A binder for the Antitoxin SocA-like Panacea domain-containing protein of Alphaproteobacteria faces a mixed chemical problem. The site spreads aromatic and aliphatic side chains across helices and loops, among charged groups and exposed backbone, so covering its greasy patches also means accommodating polar neighbours.

The target sequence is: MHLPSKKSLNFSYPVERGLQRFRELIIYISDKSKDDPDFGSVKLNKILYFADFIAYERFGVPLTGMVYQKLTNGPAPRALLPVRAELIEEGAIRLESVPTFSFVQLRTVALRKAITDLFFADEISLVDEIIADLSGHNATDVSLRSHDLRWKAVQLNDPIPYDFIYLDTNQLTDDDIRRSKELAGEFGWR

The starting design, a 66-residue helical minibinder, is: MTSAERIVEGFRELIEEAKDDPDALAEVAQGIARLVSRSSEIAEAFFRQLKDTDAGRRFLEWLERQ

All structures and binding outcomes here come from computed models of the complex, and none is measured. Each candidate is made from the baseline, the best design so far, and compared with it. Replaced residues belong to the binder, and the partners they contact belong to the target.

## Candidate 1

Q30->E/E44->D alters a glutamine that grazes target L172 and a glutamate resting on F187. The variant is predicted to engage the target about as strongly as the baseline, which stays. E30 lies against L172 and D44 still reaches F187, suggesting that both positions tolerate modest changes.

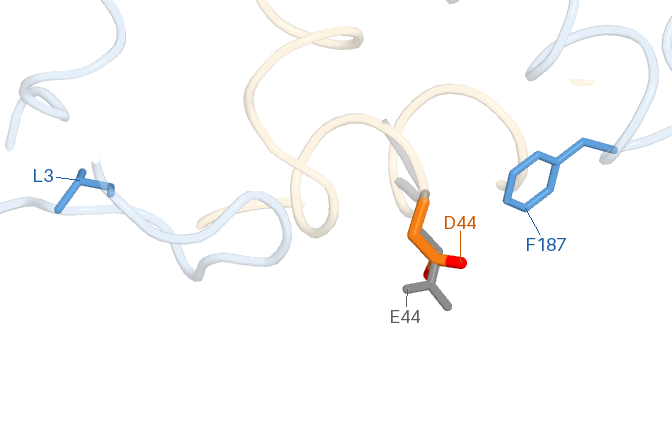
E44->D beside target L3 and F187, with the old side chain gray, the new one orange and target residues blue. Dashes in these pictures mark polar contacts in a single prediction; only those that persist from model to model count as bonds in the text.

## Candidate 2

In L14->I/L63->R/E64->D, the original L14 touches target K152 and A153, L63 covers S180 and K181, and E64 forms a salt bridge with R190. The computed verdict is greatly reduced binding. I14 adds L149, but R63 loses S180 and D64 loses the bridge. A positive charge beside K181 and a shortened acid are plausible causes.

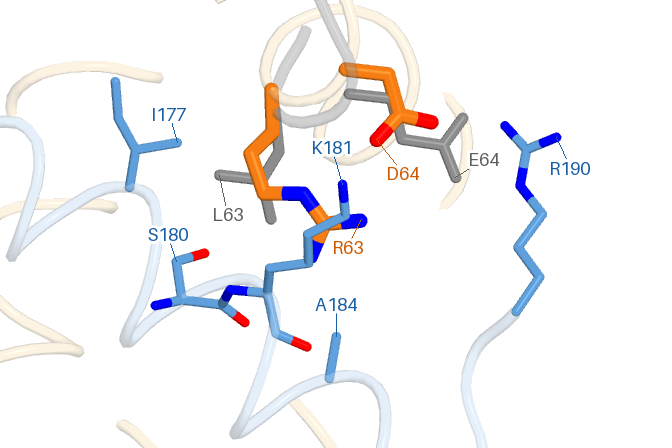
L63->R/E64->D near target S180, K181 and R190.

## Candidate 3

A33->L/F47->V/R48->N changes A33, whose backbone hydrogen-bonds to target S180, F47, which nestles among L183, A184, F187 and W189, and R48, which skims F187. Predicted binding gets much worse. No reliable arrangement of the complex emerges, so it is only an inference that valine underfills the hydrophobic patch or that leucine crowds S180.

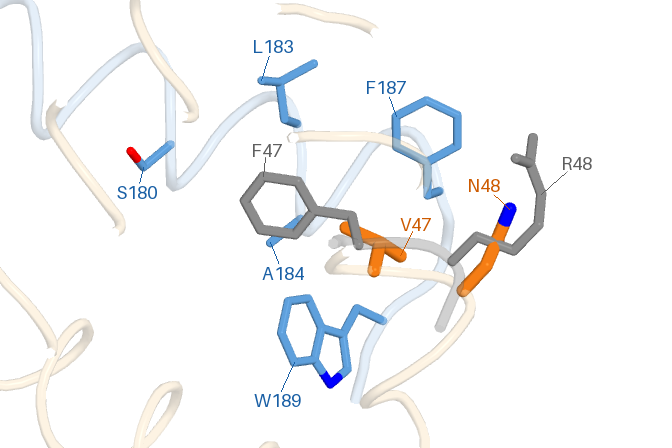
F47->V/R48->N near target L183, A184, F187 and W189.

## Candidate 4

V28->E/E44->D/F47->L involves V28, at the edge of target L149, E44, on F187, and F47, in its hydrophobic patch. Introduce these and the models show a decline in binding. E28 meets L149, while D44 and L47 keep their partners. Elsewhere, binder I7 and L14 slip off target L9 and A153. Leucine may fill the patch less well than a ring, though the contacts do not settle the cause.

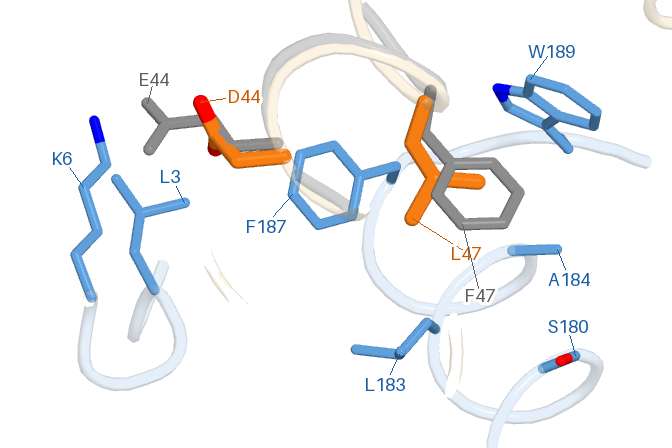
F47->L/E44->D near target K6, L183, F187 and W189.

## Candidate 5

V28->L/A43->I/F47->L combines the same ring removal with larger side chains at positions that scarcely reach target L149 and L183. In the models, this binder appears to hold the target far less tightly. I43 now leans on L183, while L47 loses A184. Added bulk beside a smaller anchor may distort the fit against this target helix.

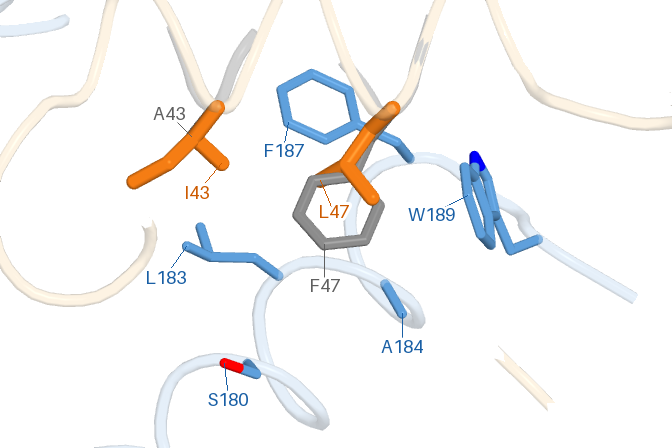
F47->L/A43->I near target L183, A184, F187 and W189.

## Candidate 6

A4->N/L14->F/A43->Y enlarges two alanines that brush target L9 and L183, and the leucine on K152 and A153. The predicted consequence for complex formation is a large loss. The binder cannot be placed with confidence, and the new rings may simply need more room than these positions offer.

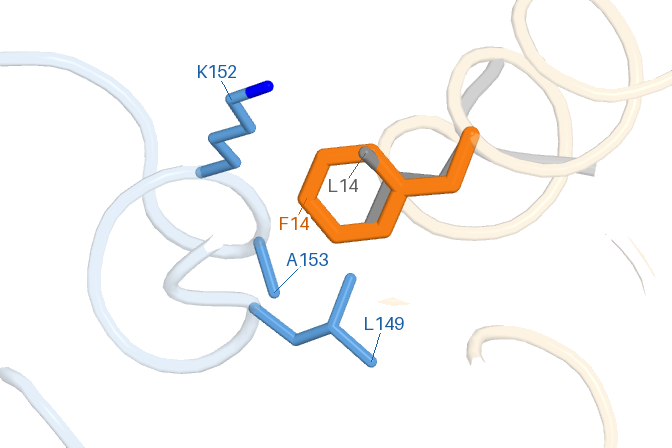
L14->F near target L149, K152 and A153.

## Candidate 7

R34->E/V36->P/S37->A removes an arginine that pairs with target E57 and D176 and hydrogen-bonds to Y166 and T169. V36 only skirts S180 and L183, and S37 hydrogen-bonds to D176. This variant is predicted to engage the target more strongly and becomes the baseline.

P36 settles on L183, and binder F47 adds target S180. However, E34, now against L167, sits near the like charge of D176, and A37 makes little contact. Proline may steady the loop after the binder's second helix enough to outweigh the lost polar bonds, but its effect is not isolated.

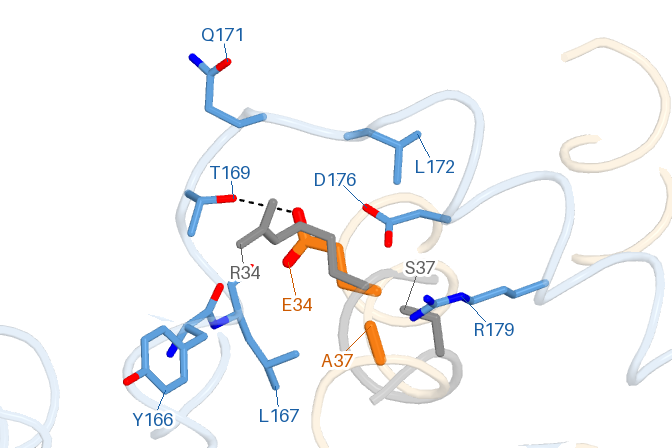
R34->E/S37->A near target Y166, L167, D176 and R179.

## Candidate 8

F47->Y/L63->Y puts tyrosines in place of the ring facing target L183, F187 and W189 and the leucine along I177, S180 and K181. The verdict from modelling is sharply reduced binding. There is no dependable structure to inspect, but burying a hydroxyl at 47 or crowding position 63 could be responsible.

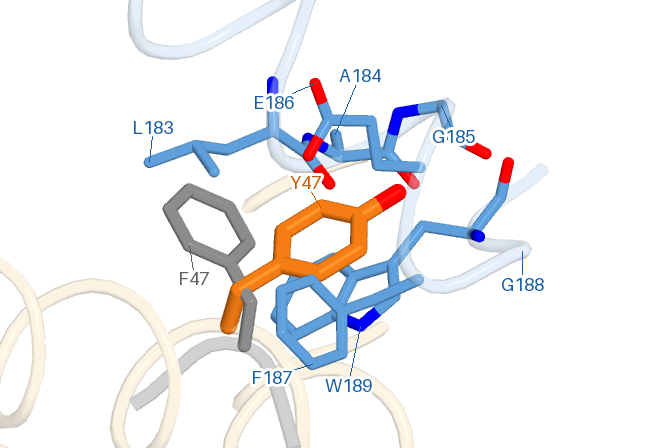
F47->Y, shown in the baseline's pose, near target L183, A184, F187 and W189.

## Candidate 9

R38->F/F47->E replaces an arginine lying on target Y166 and L167, along with the same phenylalanine. Binding is expected to get much worse. The models offer no trustworthy placement. A carboxylate in a hydrophobic patch is a likely liability, since it must shed water, although F38 may contribute.

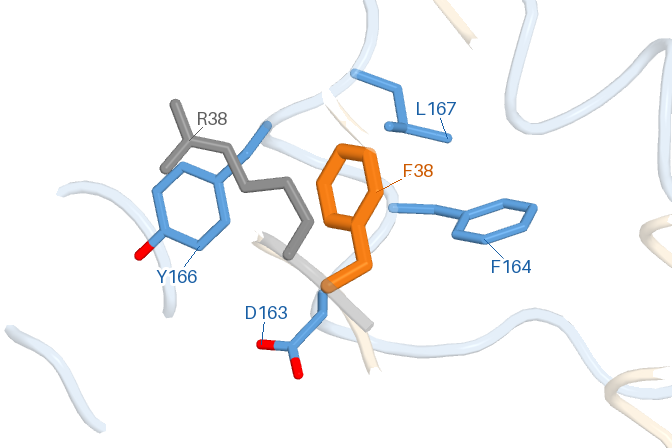
R38->F, shown in the baseline's pose, near target D163, F164, Y166 and L167.

## Candidate 10

R6->P/E27->Q/F46->H/L50->V affects the salt bridge from R6 to target D158, the marginal contact of E27 with L149, and two side chains against W189. Together they bring a steep decline in predicted binding. The geometry of the complex is left uncertain. Proline may disturb the binder's first helix, while histidine and valine would offer W189 less hydrophobic cover.

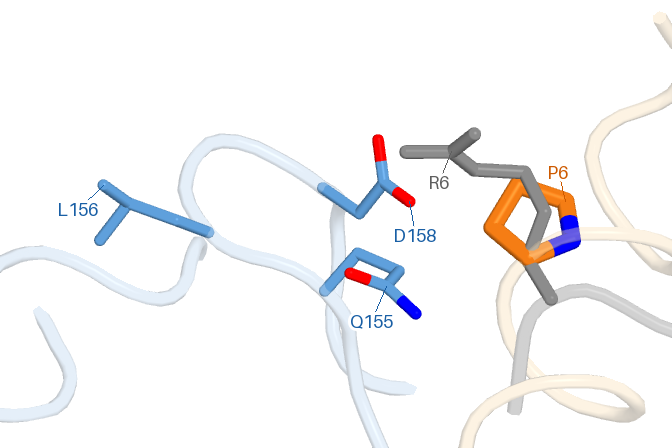
R6->P near target Q155, L156 and D158.

## Candidate 11

E34->R/S39->Q restores arginine where glutamate touches target L167 near D176, and lengthens a serine just within reach of L9. With this pair, the modelled binder appears to bind more tightly, and it becomes the baseline.

R34 hydrogen-bonds to the backbones of L167 and N170. Q39 lies against L9 and bonds to both D163 and the S8 backbone, linking two distant stretches of the target chain. Relief of charge repulsion and this new link could each help.

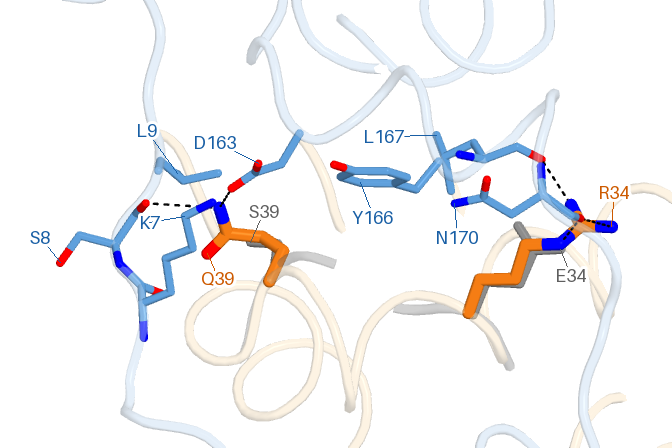
E34->R/S39->Q near target S8, L9, D163, L167 and N170.

## Candidate 12

L35->Y/R38->K changes a leucine on target F164 and L167 and an arginine that rests on Y166 while pairing with D176. The computed result is a large loss in complex formation. Y35 adds D163, but K38 keeps only Y166. Lysine may lack the reach for the salt bridge, and tyrosine may fit poorly despite its extra contact.

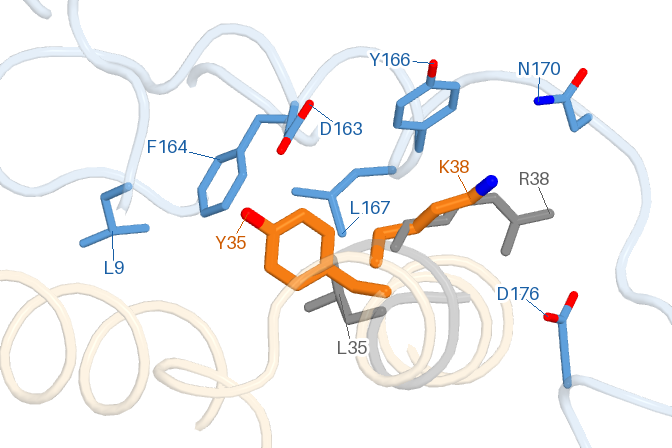
R38->K/L35->Y near target D163, F164, Y166, L167 and D176.

## Candidate 13

S3->A/I7->L/F11->L/E41->T mostly reworks the first helix. Binder S3 touches target F11, I7 meets L9 and F164, and the binder's own F11 covers A153, F164 and L167. E41 hydrogen-bonds to the K7 and L9 backbones. The variant is predicted to engage the target more strongly and is carried forward as the baseline.

A3 keeps its partner, and L7 extends to target F11 and P161. L11 gives up A153, and T41 retains only a bond to K7. The leucines may let this helix seat more snugly, though no single replacement can take the credit.

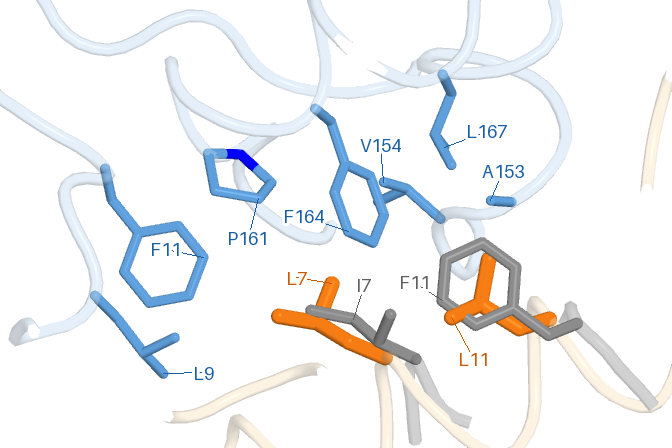
Binder I7->L/F11->L near target L9, F11, P161, F164 and L167.

## Candidate 14

A4->M/F47->Y/L63->D alters an alanine on the fringe of target L9, the ring beside F187 and W189, and the leucine on S180 and K181. The predicted verdict is much weaker binding. No convincing complex results. Candidate 8 also has tyrosine at 47 and lacks leucine at 63, so either change could be at fault.

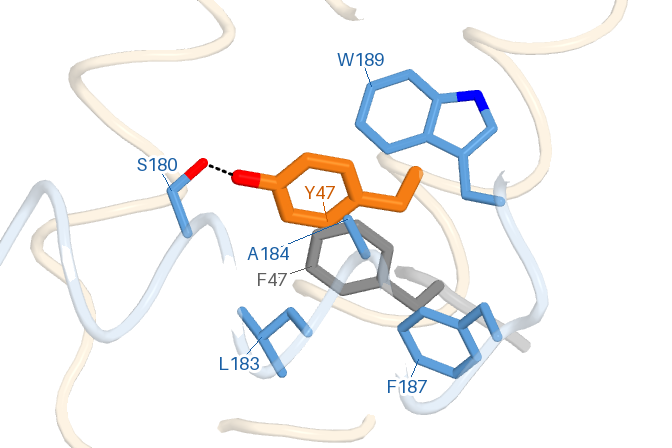
F47->Y near target S180, L183, A184, F187 and W189.

## Candidate 15

L7->M/P36->W replaces the leucine among target L9, F11, P161 and F164 and the proline against R179, S180 and L183. Modelled binding gets worse. M7 trades L9 for V154. W36 leaves R179 and spreads onto A184, F187 and W189, while binder F47 loses target S180. Tryptophan may compete for the phenylalanine's space, and the loop may miss proline's rigidity.

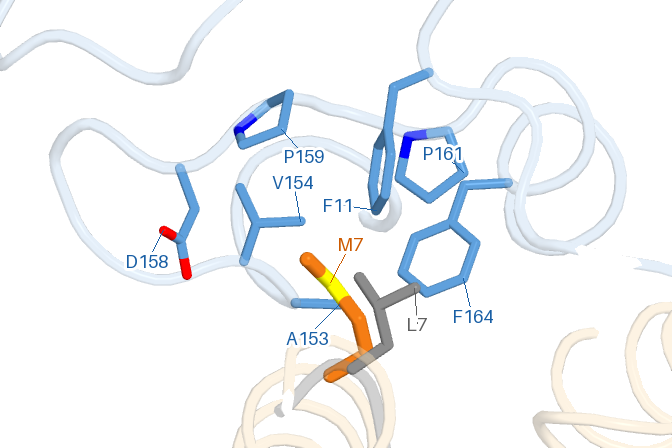
L7->M near target F11, V154, P161 and F164.

## What the target wants

The best design is candidate 13, with a confidently modelled interface and predicted binding far better than the start. It carries S3->A/I7->L/F11->L/V36->P/S37->A/S39->Q/E41->T.

Its sequence is: MTAAERLVEGLRELIEEAKDDPDALAEVAQGIARLPARQSTIAEAFFRQLKDTDAGRRFLEWLERQ

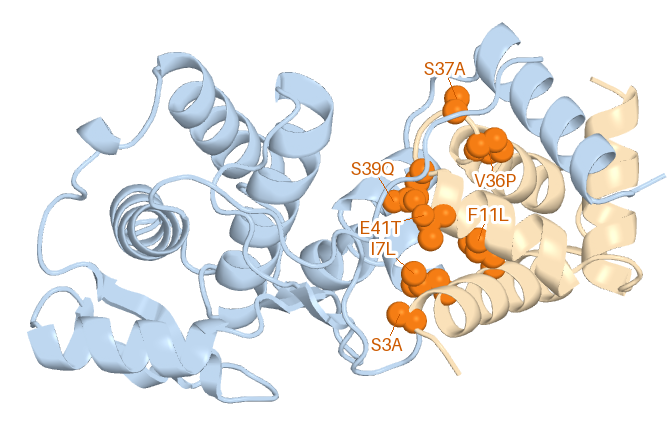
The whole final complex, with the target pale blue, the binder pale orange and side chains that differ from the start as orange spheres.

The predictions favor well-fitted hydrophobic side chains on two patches. Binder F47 sits among target L183, A184, F187 and W189, supported by binder P36, F46, L50 and L63. Binder L7, L11, L35 and I42 cover the patch around target L9, F164 and L167. The favored polar groups have reach: R6 pairs with target D158, R38 pairs with D176, Q39 links S8 to D163, and R34 bonds to the target backbone from Y166 onward. Position 34 seems less strict, since one improved candidate has glutamate there.

Every candidate that replaces F47 or L63 is predicted to bind worse, although each carries other replacements too. With the same caution, the predictions favor keeping phenylalanine and leucine there, keeping arginine at 6 and 38, and avoiding large rings at 14, 35 and 36 or extra bulk at 43.